Student: The target is a bacterial PilT domain protein, with this sequence: MKLLLDTHIVLWWLGMPERLRPEVHRTIADSDNLVFFSAVNSWEIAIKVSLGKLPVLDLEEMHRDLEKDYIRPLPVLPEHTQALVDLPWLHKDPFDRLLLAQAQHEELTLVTRDEAILAYPVSLLQG

The starting minibinder is: MRYRFARYVRPPGEFQSEYYEIALKFIERGDDLDEDVFQELEEALEEEAEKKGDDDPDFLRLMAAAYFERALEERQ

Predicted complex (target, then binder):
């Protein structure tokens, strides 16, 4: 499978992996799968830290540990932002909308806990 | 435990938030840091978020977990 992690899944993976569903944890850890984290994840974390909604976090250390786990960075490209034009307004979170657009364009399965996203025509794995 | 939030959490610099101050009060109580204390912390953070109109409860849970685990590590 080709996976894209949403921001909550990234944080649980690094900080409290026992809180992930066991089957989701196994799927992310499976070396036969390609797993990505997005620049959107990093952007959302940085914004939440700057607003005081998350503790001060060492993003460089987090990114290094993700790569040690073979979770690859995915940049945001203009094609990803263009895809937002056709994305239905079923969910209002701009971070989630861009992740969905990336997942659709790159043909990735989005890993998320958000049941509201299940209505989108994108391959999903509920975390 | 391969990864824990305490690994990534840094001390607050010049910036502090009401959320940090709430968490610090729970940590400084001197109680055993058990599941009941963790639940109390989550509830206190949710109350502050409602006052601010913050509606992202998953990040609040992550914040509580990060501070709680940091405090557990420091008491060892």
């Amino acid at each position: 499978m080709k996976l894209l992690l949403d921001t909550h899944i990234v944080l649980w993976w690094l900080g409290m992996p026992e809180r992930l569903r066991p089957e989701v944890h196994r799927t992310i850890a499976d070396s036969d799968n390609l797993v990505f984290f997005s620049a959107v994840n990093s952007w959302e974390i940085a914004i939440k830290v700057s607003l005081g909604k998350l503790p001060v976090l060492d993003l460089e250390e987090m990114h290094r540990d993700l790569e040690k786990d073979y979770i690859r960075p995915l940049p945001v490209l203009p094609e990803h932002t263009q895809a937002l034009v056709d994305l239905p307004w079923l969910h209002k979170d701009p971070f989630d909308r861009l992740l969905l657009a990336q997942a659709q364009h790159e043909e990735l399965t989005l890993v998320t806990r958000d049941e509201a996203i299940l209505a989108y025509p994108v391959s999903l794995l509920q975390g | 435990m391969r990864y824990r939030f305490a690994r990534y959490v840094r001390p607050p610099g010049e910036f502090q938030s009401e959320y940090y101050e709430i968490a610090l009060k729970f940590i400084e109580r001197g109680d055993d840091l058990d599941e009941d204390v963790f639940q109390e912390l989550e509830e206190a953070l949710e109350e502050e978020a409602e006052k601010k109109g913050d509606d992202d409860p998953d990040f609040l849970r992550l914040m509580a977990a990060a501070y709680f685990e940091r405090a557990l590590e420091e008491r060892q």

All structures and binding effects discussed here are computed, not measured.

What happens in round one, with the binder swaps Y8H and D56A?

Tutor: Predicted affinity falls. Both positions lie in loops, where a tyrosine becomes a smaller histidine and an aspartate gives up its charge. Neither design can be placed reliably on the target, so contacts cannot explain the result. The starting design remains the template, the best so far.

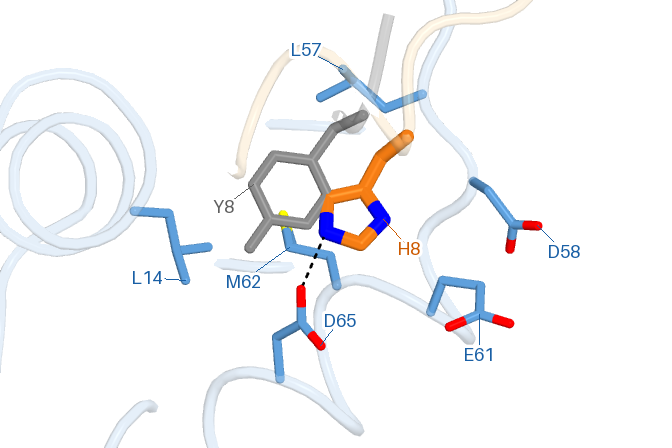
Binder swap Y8H, with the old side chain gray, the new one orange, and target residues including L14, E61, M62 and D65 blue. Each close-up shows one of several predicted models, with close polar atoms joined by dashes; the text counts only contacts that most of the models share.

Student: What about Y19D with F59T?

Tutor: The pair is predicted to be neutral. It removes aromatic rings from the binder's first and third helices, but the binding arrangement stays uncertain, and neither swap is kept.

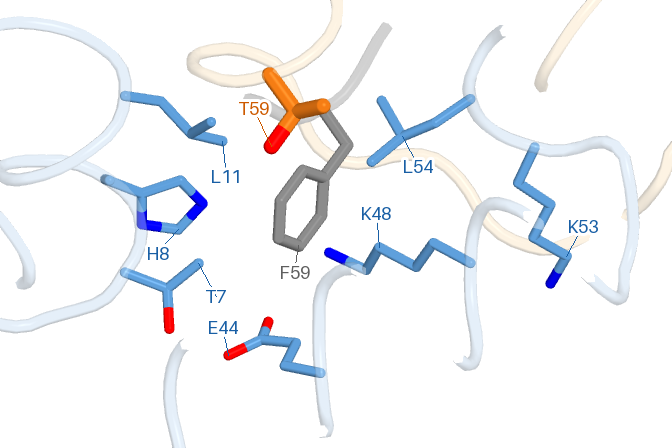
Binder swap F59T, with target residues including H8, L11 and L54.

Student: And Y3N with F59Y?

Tutor: Predicted affinity is about the same. A binder loop loses a ring, and the ring in helix 3 gains a hydroxyl. There is still no dependable model of the complex, and the template stands.

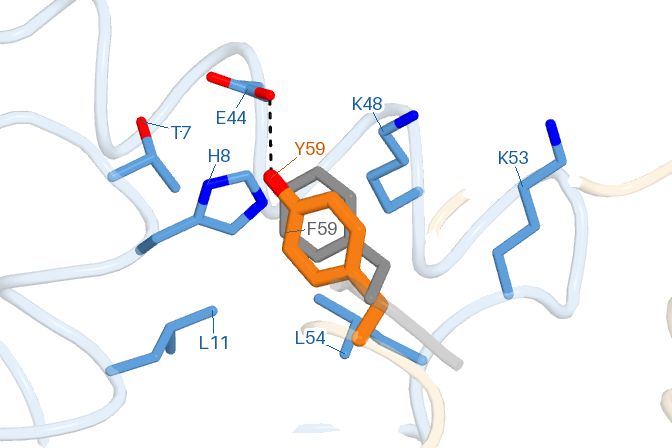
Binder swap F59Y, shown with the target's H8, L11, E44 and K48.

Student: Round four combines Y8N and D54Y. How does it fare?

Tutor: It is predicted to impair binding. One loop position loses a tyrosine while another gains one. Both variants that replace binder Y8 fare worse, hinting that its ring is useful, but each carries a second swap and neither docks convincingly.

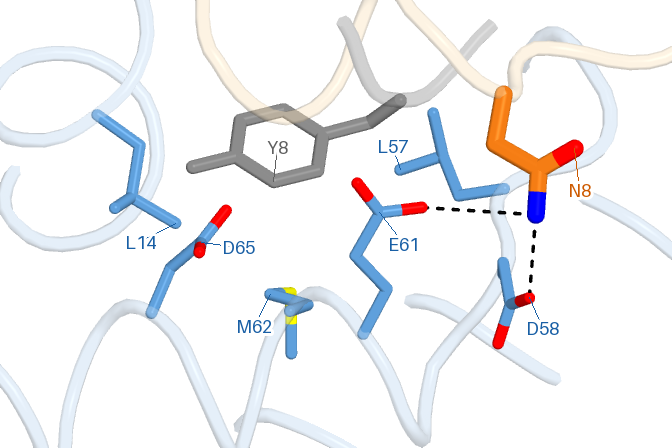
Binder swap Y8N, with target residues including L14, M62 and D65.

Student: What do Y3K and V9P do?

Tutor: Together they are predicted to be deleterious. In the binder's opening loop, lysine adds a positive charge and proline restricts the backbone. With the placement unresolved, the cause is unclear.

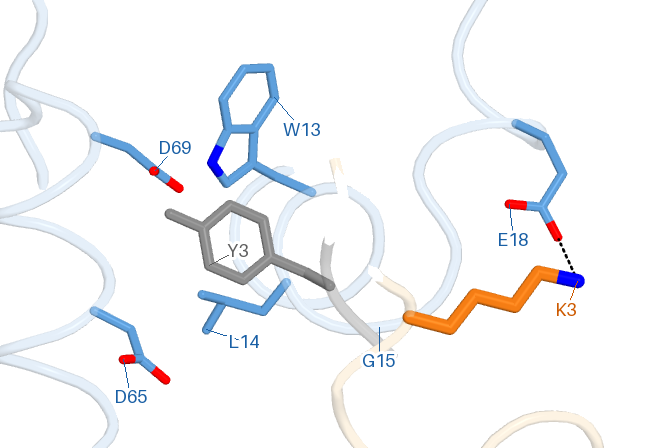
Binder swap Y3K, shown with the target's L14, E18, D65 and D69.

Student: And D54Y paired with F59K?

Tutor: Predicted affinity falls. A loop aspartate becomes aromatic, and a hydrophobic residue in helix 3 becomes charged. Again, there are no trustworthy contacts to interpret.

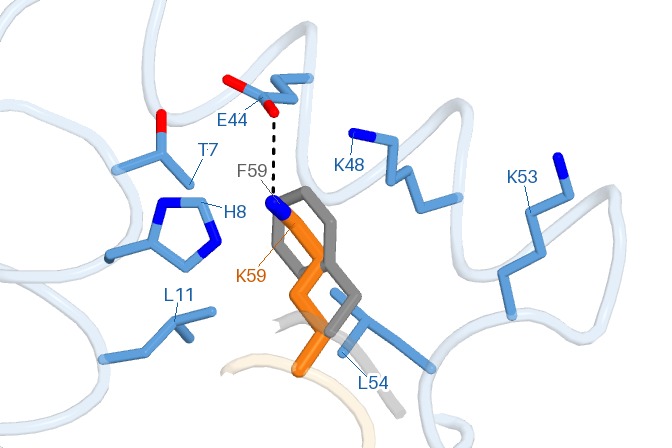
Binder swap F59K, with target residues including L11, E44 and K48.

Student: Round seven brings R4Y and A66G. What follows?

Tutor: The combination is predicted to be neutral. The opening loop loses a charge, and helix 3 receives a glycine, which generally makes helices less stable. How the binder sits is still unsettled, and the starting design remains the template.

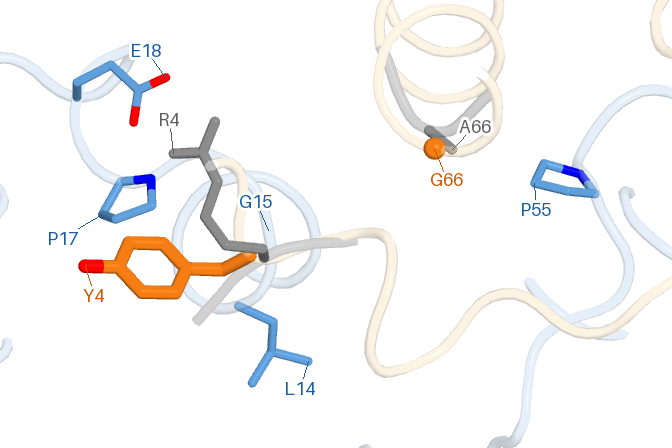
Binder swaps R4Y and A66G, with the target's L14, G15, P17, E18 and P55.

Student: What about D58Y and L62I?

Tutor: Predicted affinity rises sharply, and this becomes the template. The binder now has a well-defined placement, with both new helix 3 residues at the interface. Its Y58 rests against target H8 and D114, while its I62 meets target H8, L11 and W12.

Isoleucine plausibly suits that largely hydrophobic patch, and removing the aspartate may ease repulsion near target D114. The swaps arrive together, however, so neither can take the credit alone.

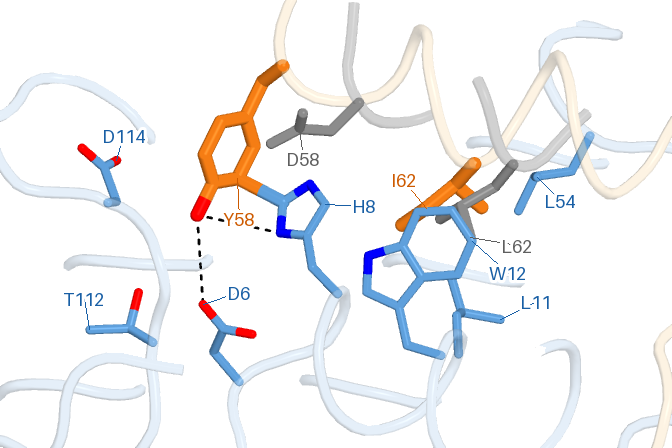
Binder swaps L62I and D58Y, with target residues including H8, L11, W12 and D114.

Student: How does this template respond to R10K and F38L?

Tutor: They are predicted to impair binding, and are not kept. In the binder's loop, K10 retains the backbone hydrogen bond to target V56 but lacks the arginine's salt bridge to target D58. In helix 2, binder F38 lies against target R19, whereas leucine only grazes target M16 and R19. The backbone hydrogen bond from binder R4 to target L14 also goes. Any of these losses could contribute.

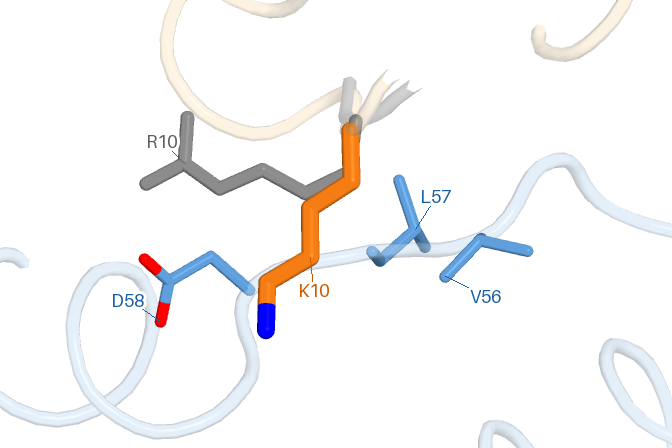
Binder swap R10K, shown with the target's V56, L57 and D58.

Student: Round ten has R2K, Y58Q and A65E. What is the result?

Tutor: Predicted affinity falls steeply. Two salt bridges appear, from binder K2 to target D69 and from binder E65 to target R19. But binder Q58 keeps only target H8 of the tyrosine's partners, and target W12 loses its contacts with binder positions 5, 61 and 65. A reasonable inference is that the new charge pairs cannot compensate for uncovering that tryptophan.

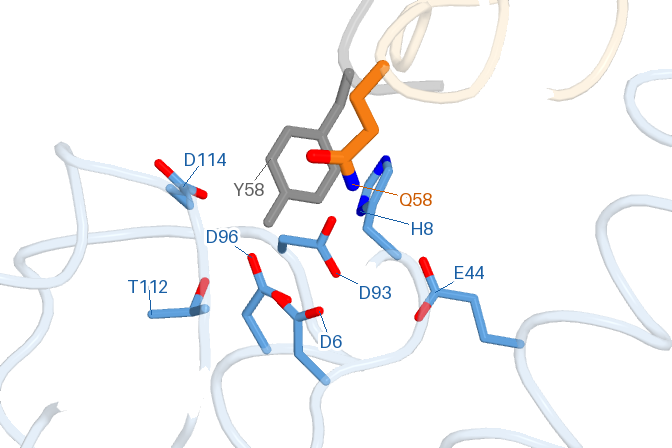
Binder swap Y58Q, with target residues including H8 and D114.

Student: And Y58E with M63F?

Tutor: These are predicted to be beneficial, and both enter the template. Binder E58 gives up the contact with target D114 but stays against H8, hydrogen-bonds to W12 and forms a salt bridge with R113. Further along helix 3, binder M63 touches only target K53, whereas phenylalanine spreads across K53, L54 and P55.

The gain may come from a carboxylate with well-placed partners, from the broader ring, or from both. It comes despite a lost salt bridge between binder D56 and target K48.

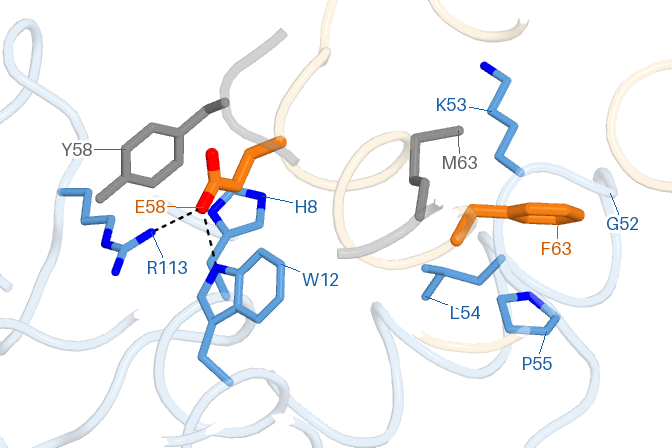
Binder swaps Y58E and M63F, with the old binder laid onto the new pose and target residues including W12, K53, P55 and R113.

Student: What happens with F5L, F59E and R61F?

Tutor: They are predicted to be strongly deleterious, and the binder no longer has a reliable placement. In the template, loop residue F5 contacts target L11, W12, G15 and M16. In helix 3, binder F59 nestles among target T7, H8, L11, E44, K48 and L54, and binder R61 leans on target W12. Changing all three probably disrupts too much packing, though their shares cannot be separated.

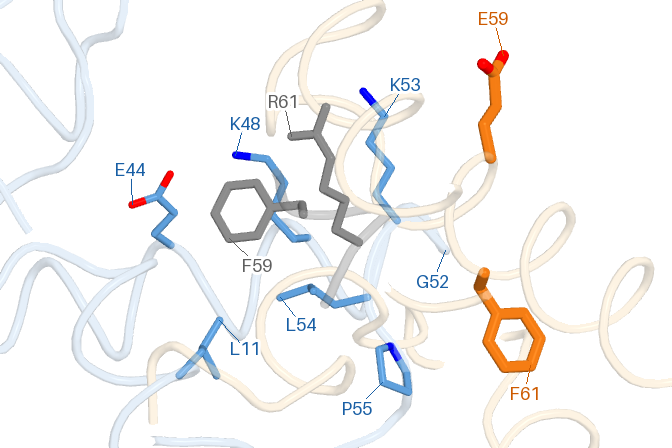
Binder swaps F59E and R61F, laid onto the earlier design's pose, with target residues including L11, E44, K48 and L54.

Student: Round thirteen combines Y3R, R10K and A44I. How does it compare?

Tutor: It is predicted to improve binding, and all three swaps carry forward. In the opening loop, binder Y3 touches target L14, P17 and D69. Arginine instead lies against target M16 and forms a salt bridge with E18, which loses its bridge to binder R4. Binder M1 also settles against target P17, E18 and H25.

That rearrangement may explain the gain, though no swap is isolated. Binder K10 again lacks the bridge to target D58, so that bridge seems dispensable. Position 44, in binder helix 2, makes no lasting target contact before or after.

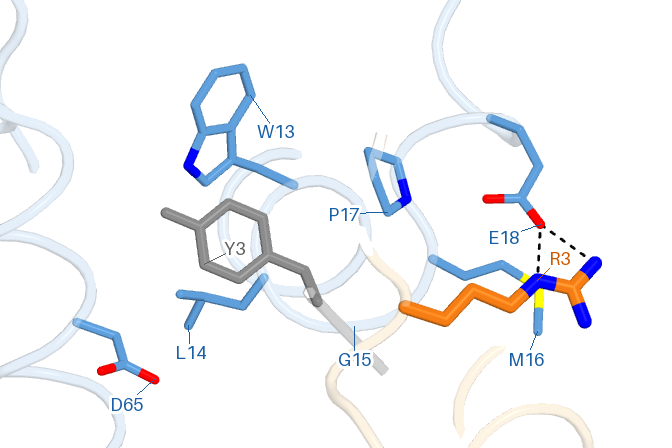
Binder swap Y3R, with target residues including M16, P17 and E18.

Student: What about R3E and F59D?

Tutor: Predicted affinity falls. Reversing the charge at binder position 3 removes its contacts with target M16 and the acidic E18. Binder D59 hydrogen-bonds to target H8 and pairs with K48, but loses the ring's packing against target T7, L11 and E44. The new polar interactions apparently do not offset the combined losses.

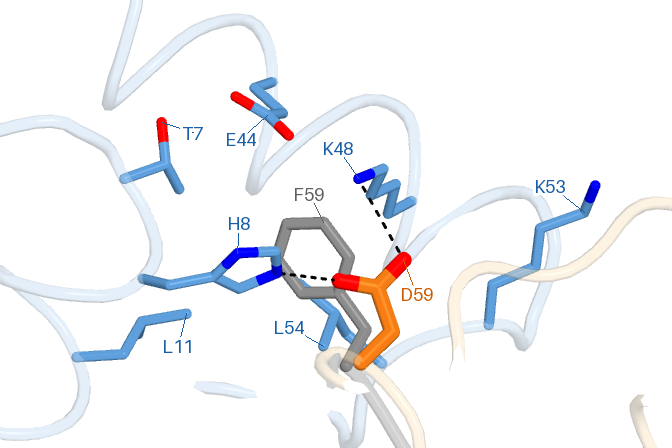
Binder swap F59D, shown with the target's H8, L11, K48 and L54.

Student: And V9L with R61F?

Tutor: They are predicted to impair binding severely. In the loop, binder V9 only brushes target P55, V56 and L57, while leucine rests on P55. Binder position 61 touches target W12 with either side chain. These local contacts do not explain so large a drop, although binder M1 also loses its hold on the target.

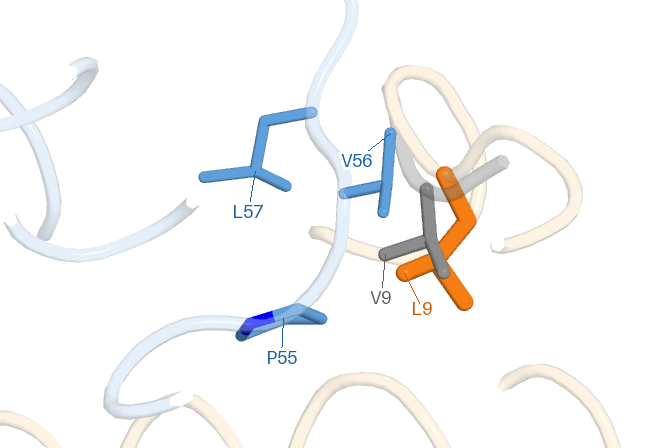
Binder swap V9L, with the target's P55, V56 and L57.

Student: Round sixteen pairs G13T with F59E. What does that do?

Tutor: Predicted affinity falls a long way. Binder loop position 13 has no persistent target contact in either form. Binder E59 makes a salt bridge with target K48, but sheds most of the phenylalanine's packing and sits near the negative target E44. Lost packing and repulsion are plausible causes, though replacing a flexible glycine could also strain the loop.

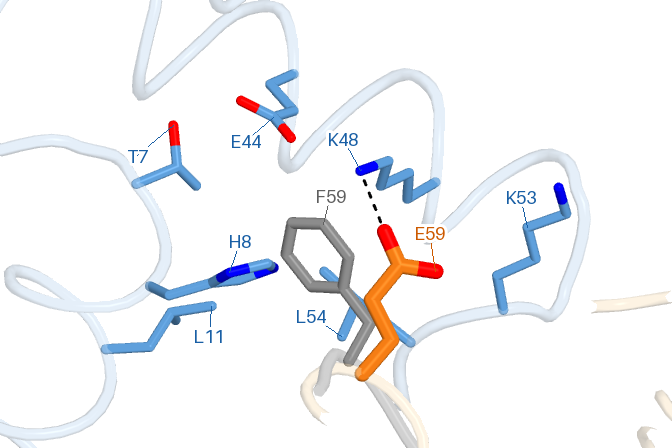
Binder swap F59E, with target residues including L11, E44 and K48.

Student: How do R7N and F38W fare?

Tutor: The pair is predicted to be highly deleterious. The binder's loop residue R7 forms salt bridges with target E61 and D65, whereas the short, neutral asparagine scarcely reaches E61. In helix 2, binder W38 keeps the phenylalanine's contact with target M16 but loses R19. Either the missing charge or the bulkier ring could be responsible.

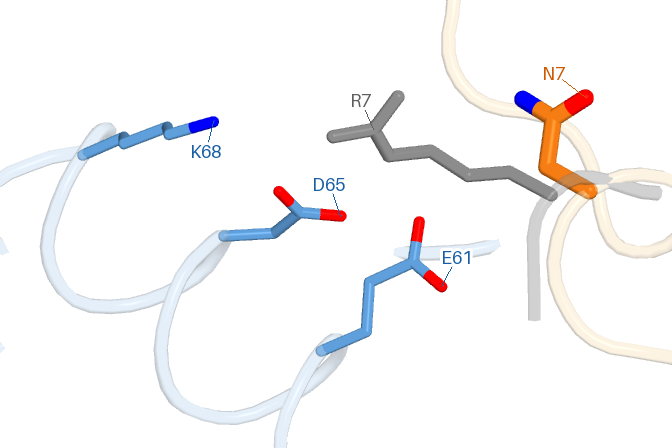
Binder swap R7N, shown with the target's E61, D65 and K68.

Student: What if F5L and F59E come together, with binder R61 unchanged?

Tutor: Predicted affinity falls sharply. Binder L5 touches target L14 and G15, losing the ring's contacts with L11, W12 and M16 as well as the backbone hydrogen bond to G15. Binder E59 again pairs with target K48 while lying close to E44. Keeping binder R61 is not enough, which suggests that one or both phenylalanines matter.

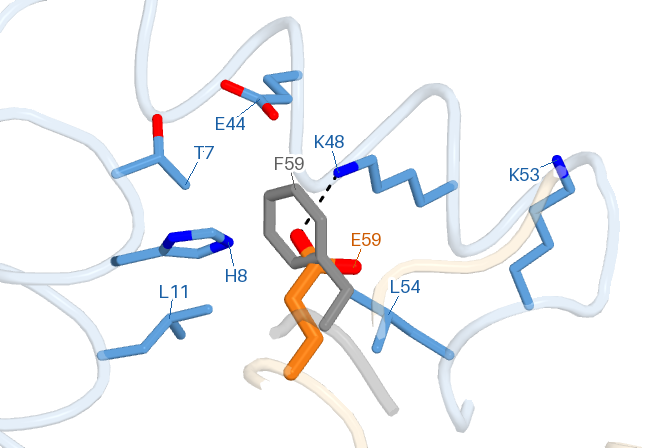
Binder swap F59E, shown with the target's H8, E44, K48 and L54.

Student: And R2A with L33W?

Tutor: These are predicted to impair binding greatly. Binder R2 only skims target L14 and P17, and alanine makes no stable contact. Neither does binder loop position 33, with either side chain, so direct contacts explain little. Binder M1 loses target P17, E18 and H25, but that also happens after several unrelated swaps and need not be the cause.

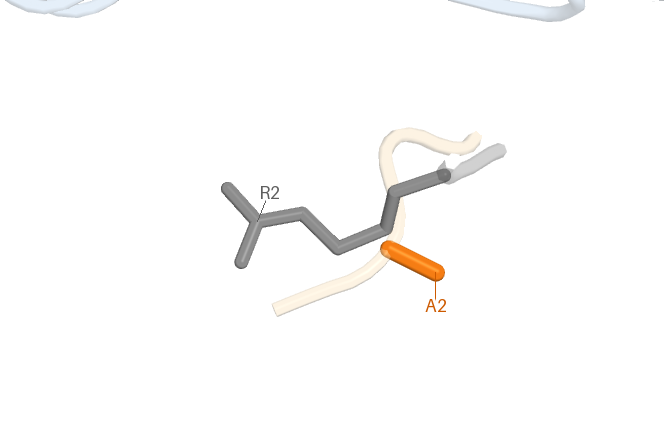
Binder swap R2A, with no target residue close enough to be drawn.

Student: Which design is best overall?

Tutor: The template from round thirteen, whose predicted binding is far better than the start's and whose interface is modelled with confidence. Relative to the start, it carries Y3R, R10K, A44I, D58E, L62I and M63F.

Its sequence is: MRRRFARYVKPPGEFQSEYYEIALKFIERGDDLDEDVFQELEEILEEEAEKKGDDDPEFLRIFAAAYFERALEERQ

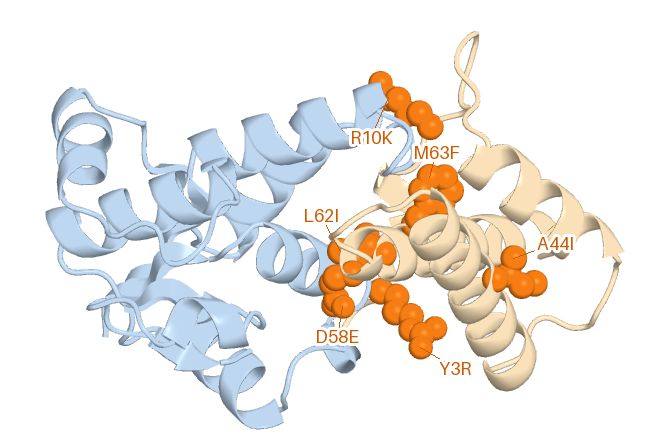
The whole final complex, with the target pale blue, the binder pale orange, and side chains that differ from the start as orange spheres.

Student: So what does this target want from a binder?

Tutor: The predictions favor hydrophobic cover over target H8, L11, W12 and L54. The binder supplies it with rings at F5 and F59 and a branched side chain at I62, while F63 extends it to target P55.

Around that patch, they favor matched charges: binder R3 with target E18, binder R4 with target D69, binder R7 with target E61 and D65, and binder E58 with target R113. The binder's opening loop adds backbone hydrogen bonds through positions 4, 5, 8 and 10. Its Y8 ring lies against target L14 and M62, and its F38 covers target M16 and R19.

They argue against a charge at binder position 59, smaller side chains at 5, 7 or 8, an acid at 3, replacing F38 or R61, and trading packing around target W12 for extra salt bridges. Because every round changes several residues, each single-position preference remains an inference.